An arginine near the N terminus of the target, the Bacteroidales UPF0246 protein Cop2CBH44_13270, projected from a loop and met the acidic tail of a 63-residue minibinder. All structures and effects described here were computed, and none came from a binding measurement.

Target sequence: MLILLSPTRTMDMSTPVPTDCPPATIPHFLNEAKQIAKGMKELSSEKLAKEMKLNPSLAKNSYIAYQHFGTPKNPSKPAILAYAGNVYKELNAYNFDKTDFEYAQKNVRILSTLYGWIKPLDKIEVYRMMLQMHVPGISKGNLYNFWRPKLTPFCIDDTLKHNGILINLASNEILKALDSISLNKNIRVINLIFKDYRNGKLQSFQIYSKQARGKIARYIIKNKLYNPEDLKHFTEDKYHYNGHLSSENQYIFTR

Starting binder: MKDIRELAEEVIVEHNFDGLDYEKMYKKLKKILFKEYGVPLSEFKKNKGIIEEVIDDVDDFKD

Co-folded model of the target and the binder:
Amino acid sequence: MLILLSPTRTMDMSTPVPTDCPPATIPHFLNEAKQIAKGMKELSSEKLAKEMKLNPSLAKNSYIAYQHFGTPKNPSKPAILAYAGNVYKELNAYNFDKTDFEYAQKNVRILSTLYGWIKPLDKIEVYRMMLQMHVPGISKGNLYNFWRPKLTPFCIDDTLKHNGILINLASNEILKALDSISLNKNIRVINLIFKDYRNGKLQSFQIYSKQARGKIARYIIKNKLYNPEDLKHFTEDKYHYNGHLSSENQYIFTR
Amino acid sequence: MKDIRELAEEVIVEHNFDGLDYEKMYKKLKKILFKEYGVPLSEFKKNKGIIEEVIDDVDDFKD
Repeated sequence: MLILLSPTRTMDMSTPVPTDCPPATIPHFLNEAKQIAKGMKELSSEKLAKEMKLNPSLAKNSYIAYQHFGTPKNPSKPAILAYAGNVYKELNAYNFDKTDFEYAQKNVRILSTLYGWIKPLDKIEVYRMMLQMHVPGISKGNLYNFWRPKLTPFCIDDTLKHNGILINLASNEILKALDSISLNKNIRVINLIFKDYRNGKLQSFQIYSKQARGKIARYIIKNKLYNPEDLKHFTEDKYHYNGHLSSENQYIFTR
Repeated sequence: MKDIRELAEEVIVEHNFDGLDYEKMYKKLKKILFKEYGVPLSEFKKNKGIIEEVIDDVDDFKD
């Protein structure tokens, strides 16, 4: 079964790669990433701030990142170690052993806003990107229009080469880069949903959902799971599978 | 005492941060942590890096 993760805006290019990490691989859509980055290089820091709603410091950092993108001295790093947001903090790939990295490379996928459909060991450079952006010289429309026709068939084919099951741990904003109608016709997509009891009702919270997604992804990798039924035993951070609220393709965890 | 990351996350869960840009989220978080949770402004400034990470996680890809 494939496990789908989101990327994050926060990235760490400075912490050393662990010695147990296998050799890095190359993103399949690297040429498309280079084309997008070339268009992004044309944008000023002020334009980046406006388009991505960044403070001046973050906009300047993004501007500098795109000016250095693709140069020989620019740092690159396995994606699972480069992304540093809440999902990846909880996943904590820095303490993986070699078998954990090997399982992840085979069974985990990341939908990157710049690199497309990537594997955990695919080396990436620092960037900041939104799928809603219109990139100079790339296509009519936004990056959703660019990626959706390329990534949808690629995701389906990759999932079918496994067992035809995709475990969705991505945010909805990321998942919109795939055609959901086409996915549901061709593969089994299982959505994992995390809810908290608060004020007498169940609610999803962005922060807690991202933390839980990282924790369950780690649980899957550390236990080398292949059967979605085994996910129902996840109990970290007081979450438990709620069979009454769940369905065949919607696993609801509550705490 | 909860650490400042946990407190910042709790504030964001308990209050409406929808539609705020980075600077507005930072200012709102500072105000609530001081006023409702007693976090000194010096402690908030000392932990600026942690606060910025929390804001980036909130402003990250959404459901």

Each mutant was compared with the parent sequence, the best design up to that point.

## Mutant 1: Y22E

Y22, in the binder's second helix, packed against target N55 and L58. With glutamate there, predicted affinity was essentially unchanged. E22 hydrogen-bonded to target N55, perhaps offsetting the lost packing. The parent was retained.

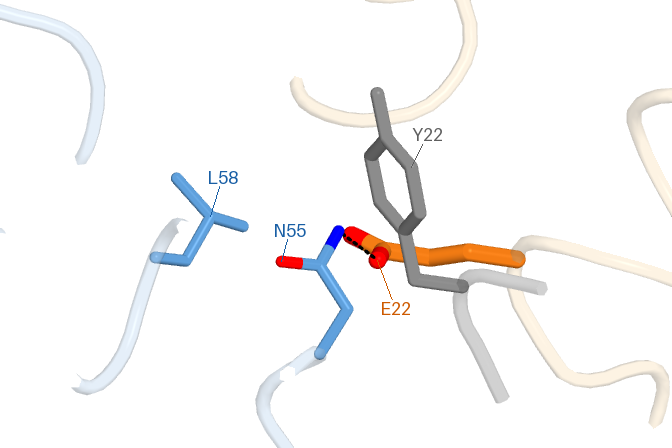
Y22E beside target N55 and L58, with the old side chain gray, the new one orange and target residues blue. Dashes in these pictures mark polar contacts in a single prediction; a bond that most other predictions lack is treated as absent in the text.

## Mutant 2: V13W/D56E/F61L/D63Y

V13, in the first helix, lay against target F205 and Y208, and D56, in the third, bonded to target T10 and R128. In the tail, F61 nestled among target P7, T8, R9, T113, E173 and I174, while D63 formed a salt bridge with target R213.

Predicted affinity was far lower, and the mutant was discarded. No reliable binding arrangement emerged, so no substitution could be singled out.

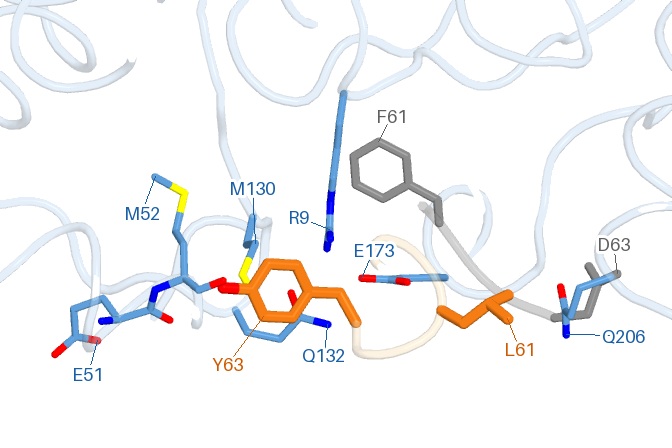
D63Y and F61L overlaid on the parent's pose, near target R9, M130, E173 and Q206.

## Mutant 3: E53D

E53, in the third helix, only grazed target K89. The predicted effect was neutral, and the parent stood. D53 brushed target T10 and K89, while binder Y22 left target N55. Side-chain length probably mattered little at so peripheral a position.

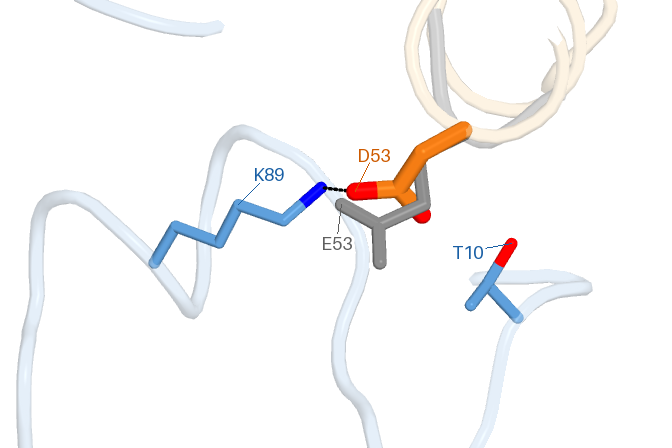
E53D with target T10 and K89.

## Mutant 4: V13F/E53L/D57G/F61M

Alongside V13, E53 and F61, this mutant altered D57, which rested on target N86 and hydrogen-bonded through its backbone to target K210. The predicted effect was strongly negative, and nothing was carried forward. The binder could not be placed with confidence. Glycine may have loosened the third helix, but the other substitutions could equally have been responsible.

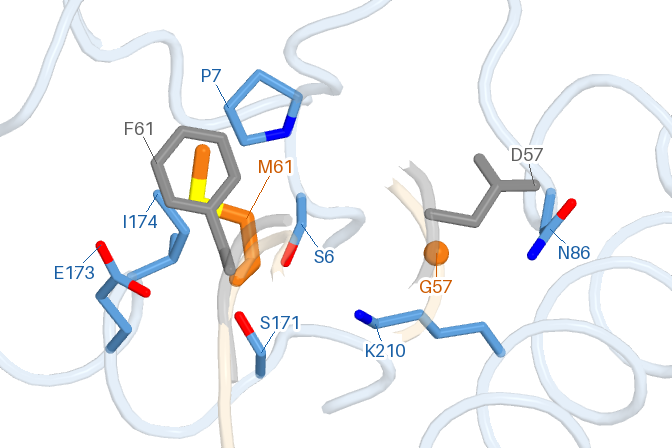
F61M and D57G near target P7, N86, I174 and K210.

## Mutant 5: F61W

The phenyl ring of F61 occupied the pocket around target P7, T113 and I174. Tryptophan left predicted affinity about level and was not adopted. W61 kept those contacts and reached target M130 and L131, but lost T8 and R9. The pocket apparently accepted a larger ring by trading one surface for another.

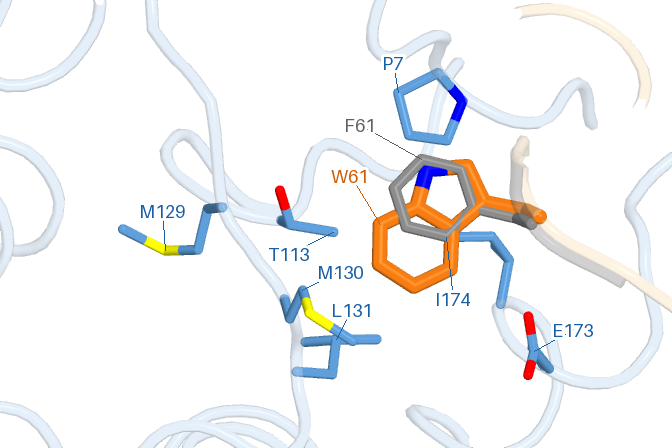
F61W among target P7, T113, M130, L131 and I174.

## Mutant 6: Y22T

Threonine replaced the tyrosine lying against target N55 and L58. Predicted affinity hardly moved, so the parent remained. T22 made only glancing contact with target N55, and binder R5 settled against target K89. As with Y22E, the ring appeared dispensable.

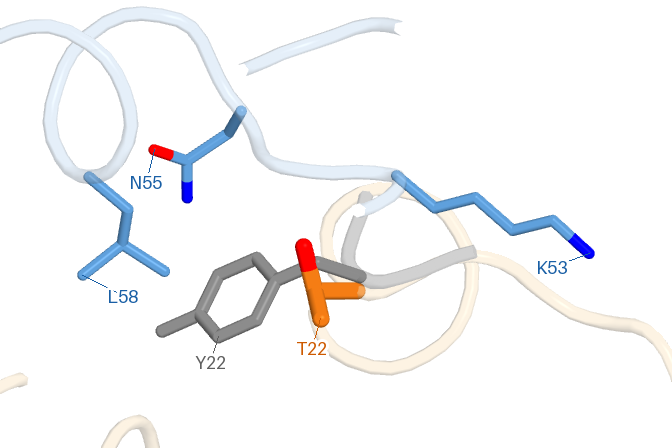
Y22T near target K53, N55 and L58.

## Mutant 7: V13A/I50V/D57G/F61Y

V13 touched target F205 and Y208, D57 touched N86 and K210, and F61 filled its pocket. I50, in the third helix, had no consistent target contact. The mutant had lower predicted affinity and was set aside.

Y61 preserved the pocket contacts and added a hydrogen bond to the target M129 backbone, while binder E14 gained one to target Y208. However, A13 exchanged target F205 for I207, and G57 lost both partners. These two truncations were plausible causes, though neither was isolated.

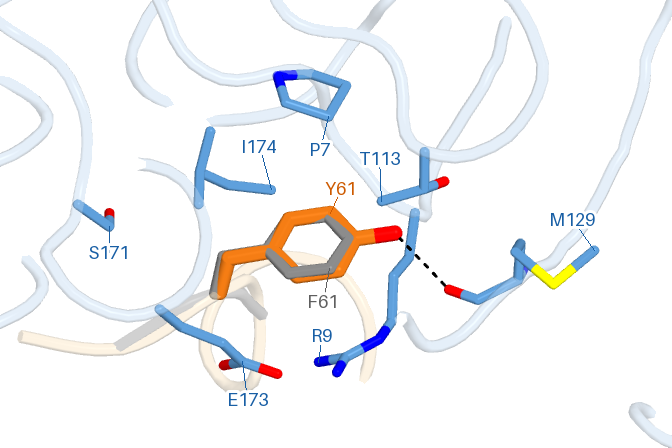
F61Y with target P7, T113, M129 and I174.

## Mutant 8: E9Q

Binder E9, in the first helix, leaned on target I207 and hydrogen-bonded to Q211. The predicted effect was negligible, and E9 stayed. Glutamine reproduced both interactions, suggesting that neither required a charge.

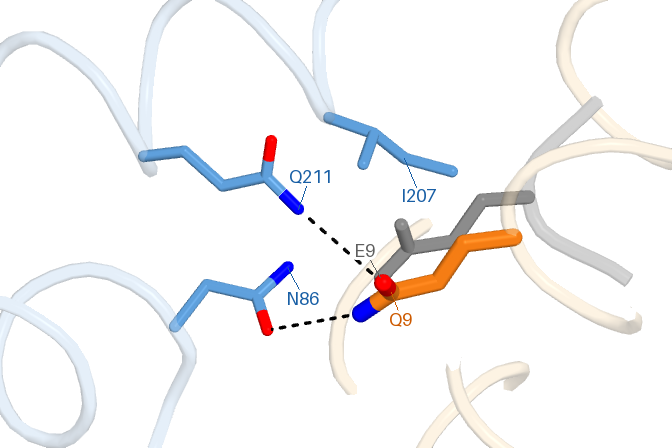
E9Q beside target N86, I207 and Q211.

## Mutant 9: D60S

D60, at the start of the tail, lay against target T8 and R9 and hydrogen-bonded to the R9 backbone. Predicted affinity was higher with serine, and this mutant became the parent sequence.

S60 still touched target R9, and its backbone now bonded to target K210, a partner that binder F61 relinquished. Binder E9 gained a hydrogen bond to target N86, and E53 and D56 packed against target T10 and R9, respectively. Binder Y22 and F61 lost packing with target N55 and E173. A small, neutral residue may have eased repulsion within this acidic stretch and let it seat better.

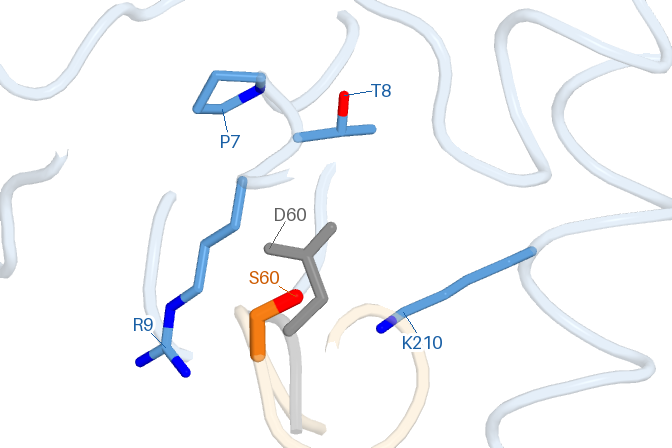
D60S with target P7, T8, R9 and K210.

## Mutant 10: E9N

Binder E9 now hydrogen-bonded to target N86 and Q211 while contacting I207. Asparagine made no appreciable difference to predicted affinity and was not kept. N9 retained only the I207 contact, so the hydrogen bonds probably contributed little on balance.

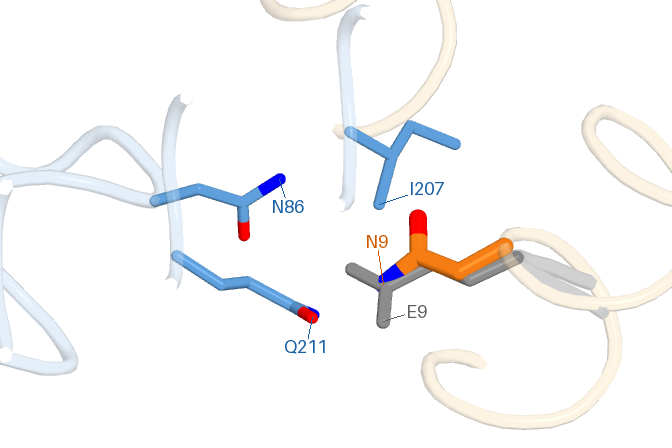
E9N near target N86, I207 and Q211.

## Mutant 11: V58T

V58, in the third helix, sat against target I207. The predicted effect was again neutral, leaving the parent in place. T58 made the same contact, presumably because threonine shares valine's branched shape.

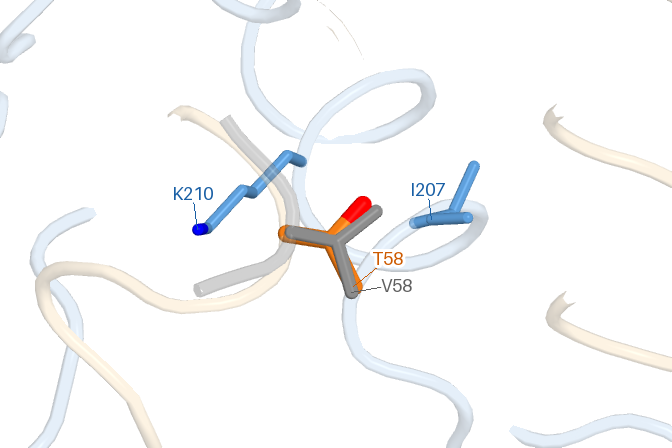
V58T beside target I207 and K210.

## Mutant 12: V13A/D57G/S60D/K62R

In the parent, V13 contacted target F205, I207 and Y208, D57 contacted G85, N86 and K210, and S60 contacted R9 and K210. K62, in the tail, touched target Q206 and paired backbones with E173. Predicted affinity was much lower, and the parent was retained.

A13 kept only target Y208 and G57 only the K210 bond, while R62 maintained the backbone pairing. The contacts that binder E9, E53 and D56 had gained with D60S disappeared. Reversing that substitution probably accounted for part of the loss, and the truncations at 13 and 57 may have added to it.

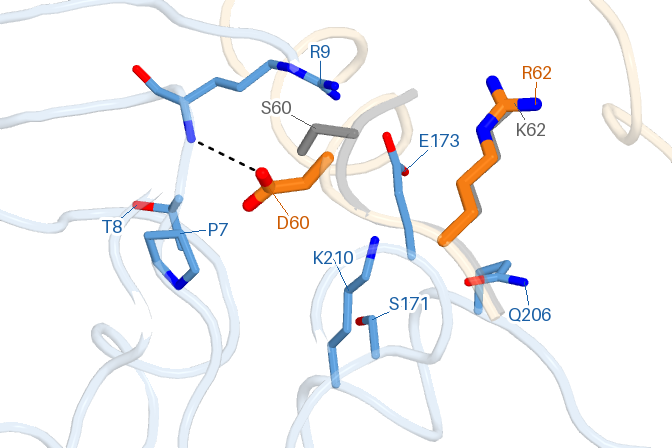
K62R and S60D near target T8, R9, E173, Q206 and K210.

## Mutant 13: E53D

In the D60S background, E53 rested on target T10. Shortening it left predicted affinity much the same, and the parent did not change. D53 preserved the contact, suggesting that either acid suited this position.

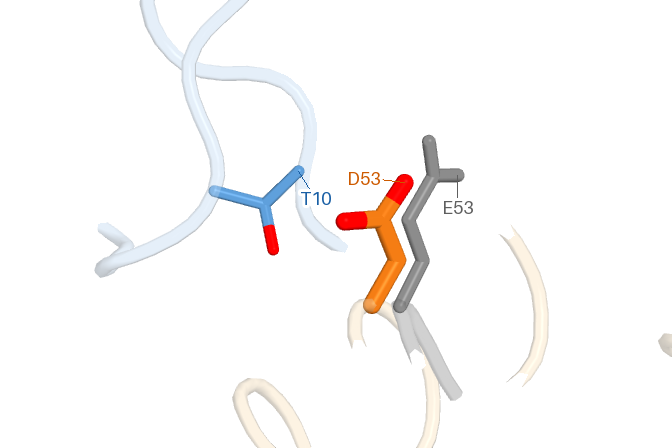
E53D next to target T10.

## Mutant 14: R5D/V13I/D56S/D57L

R5, in the first helix, lay close to the like-charged target K89, and D56 formed salt bridges with target R9 and R128. V13 and D57 lay on the target patches around Y208 and N86, respectively.

A large negative effect was predicted, and the mutant was dropped. It yielded no dependable model of the complex. Serine could not have maintained the salt bridges, but their share of the loss was unresolved.

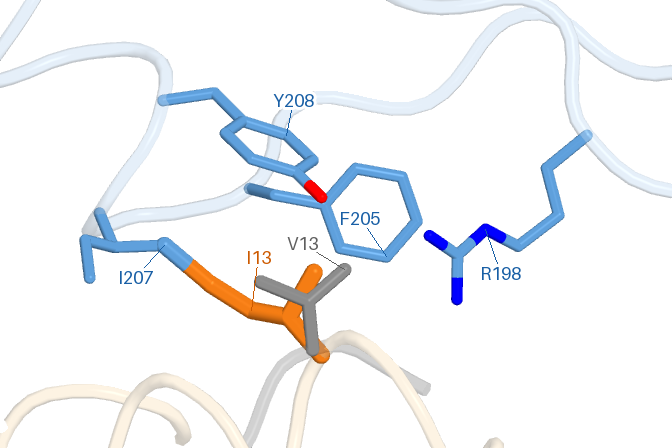
V13I with target R198, F205, I207 and Y208.

## Mutant 15: R5Y/E53D/I55V/V58T

R5 faced the positive charge of target K89, E53 touched T10, and V58 touched I207. I55, in the third helix, made no sustained target contact. The predicted effect was positive, and all four substitutions were carried forward.

Y5 packed against target K89 and hydrogen-bonded to N86, which binder D57 partly released. T58 added a backbone bond to target K210, D53 only skimmed T10, and V55 stayed clear of the target. Binder N16 newly engaged target Q203, and binder D18 engaged F205 and Q206. Since E53D and V58T had each been neutral alone, the new contacts of Y5 offered a plausible explanation, but I55V or a combined effect could not be excluded.

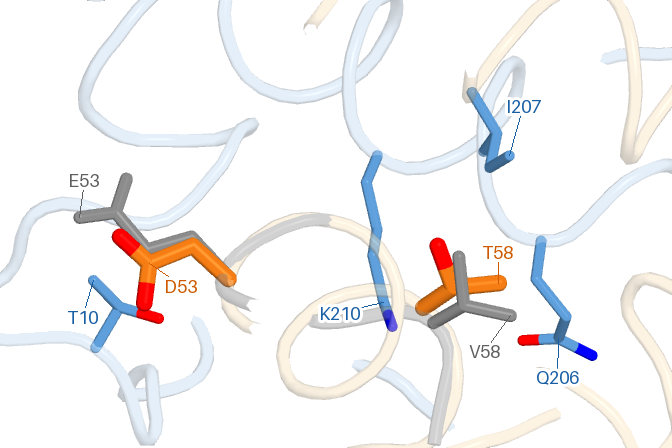
V58T and E53D with target T10, Q206, I207 and K210.

## Resulting design and target preferences

The best design carried R5Y/E53D/I55V/V58T/D60S. It had a confidently modelled interface and far higher predicted affinity than the starting binder.

Final binder: MKDIYELAEEVIVEHNFDGLDYEKMYKKLKKILFKEYGVPLSEFKKNKGIIEDVVDDTDSFKD

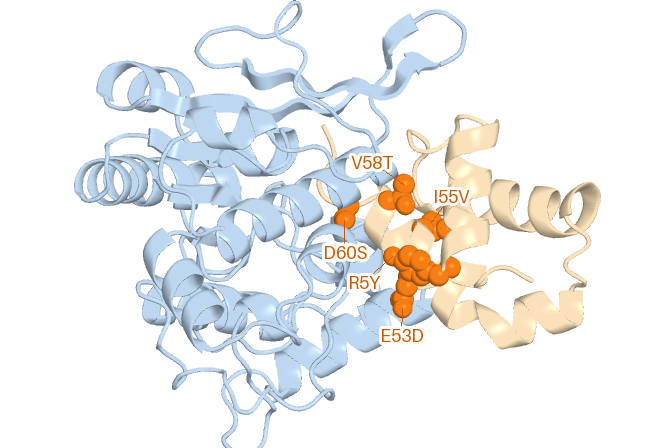
The final complex, with the target pale blue, the binder pale orange and side chains differing from the start as orange spheres.

The predictions favored a tail with serine rather than aspartate at binder position 60, the only gain traced to a single substitution. Beside it, an aromatic ring at 61, phenylalanine or tryptophan, suited the pocket of target P7, T113 and I174. The modelled interface also used acids at binder 14, 56, 59 and 63 to meet target R198, R128, R9 and R213, although none was tested alone.

Target F205, I207 and Y208 accommodated the hydrophobic binder residues I12 and V13, with valine or threonine at 58 also meeting I207. Tyrosine at binder 5, against target K89 and N86, was favored as part of a combination. Binder positions 9, 22 and 53 tolerated the polar replacements tried singly.

The predictions argued against combinations that replaced binder V13, especially together with D57. Every mutant with lower predicted affinity had altered V13 and most had also altered D57, though always alongside other substitutions.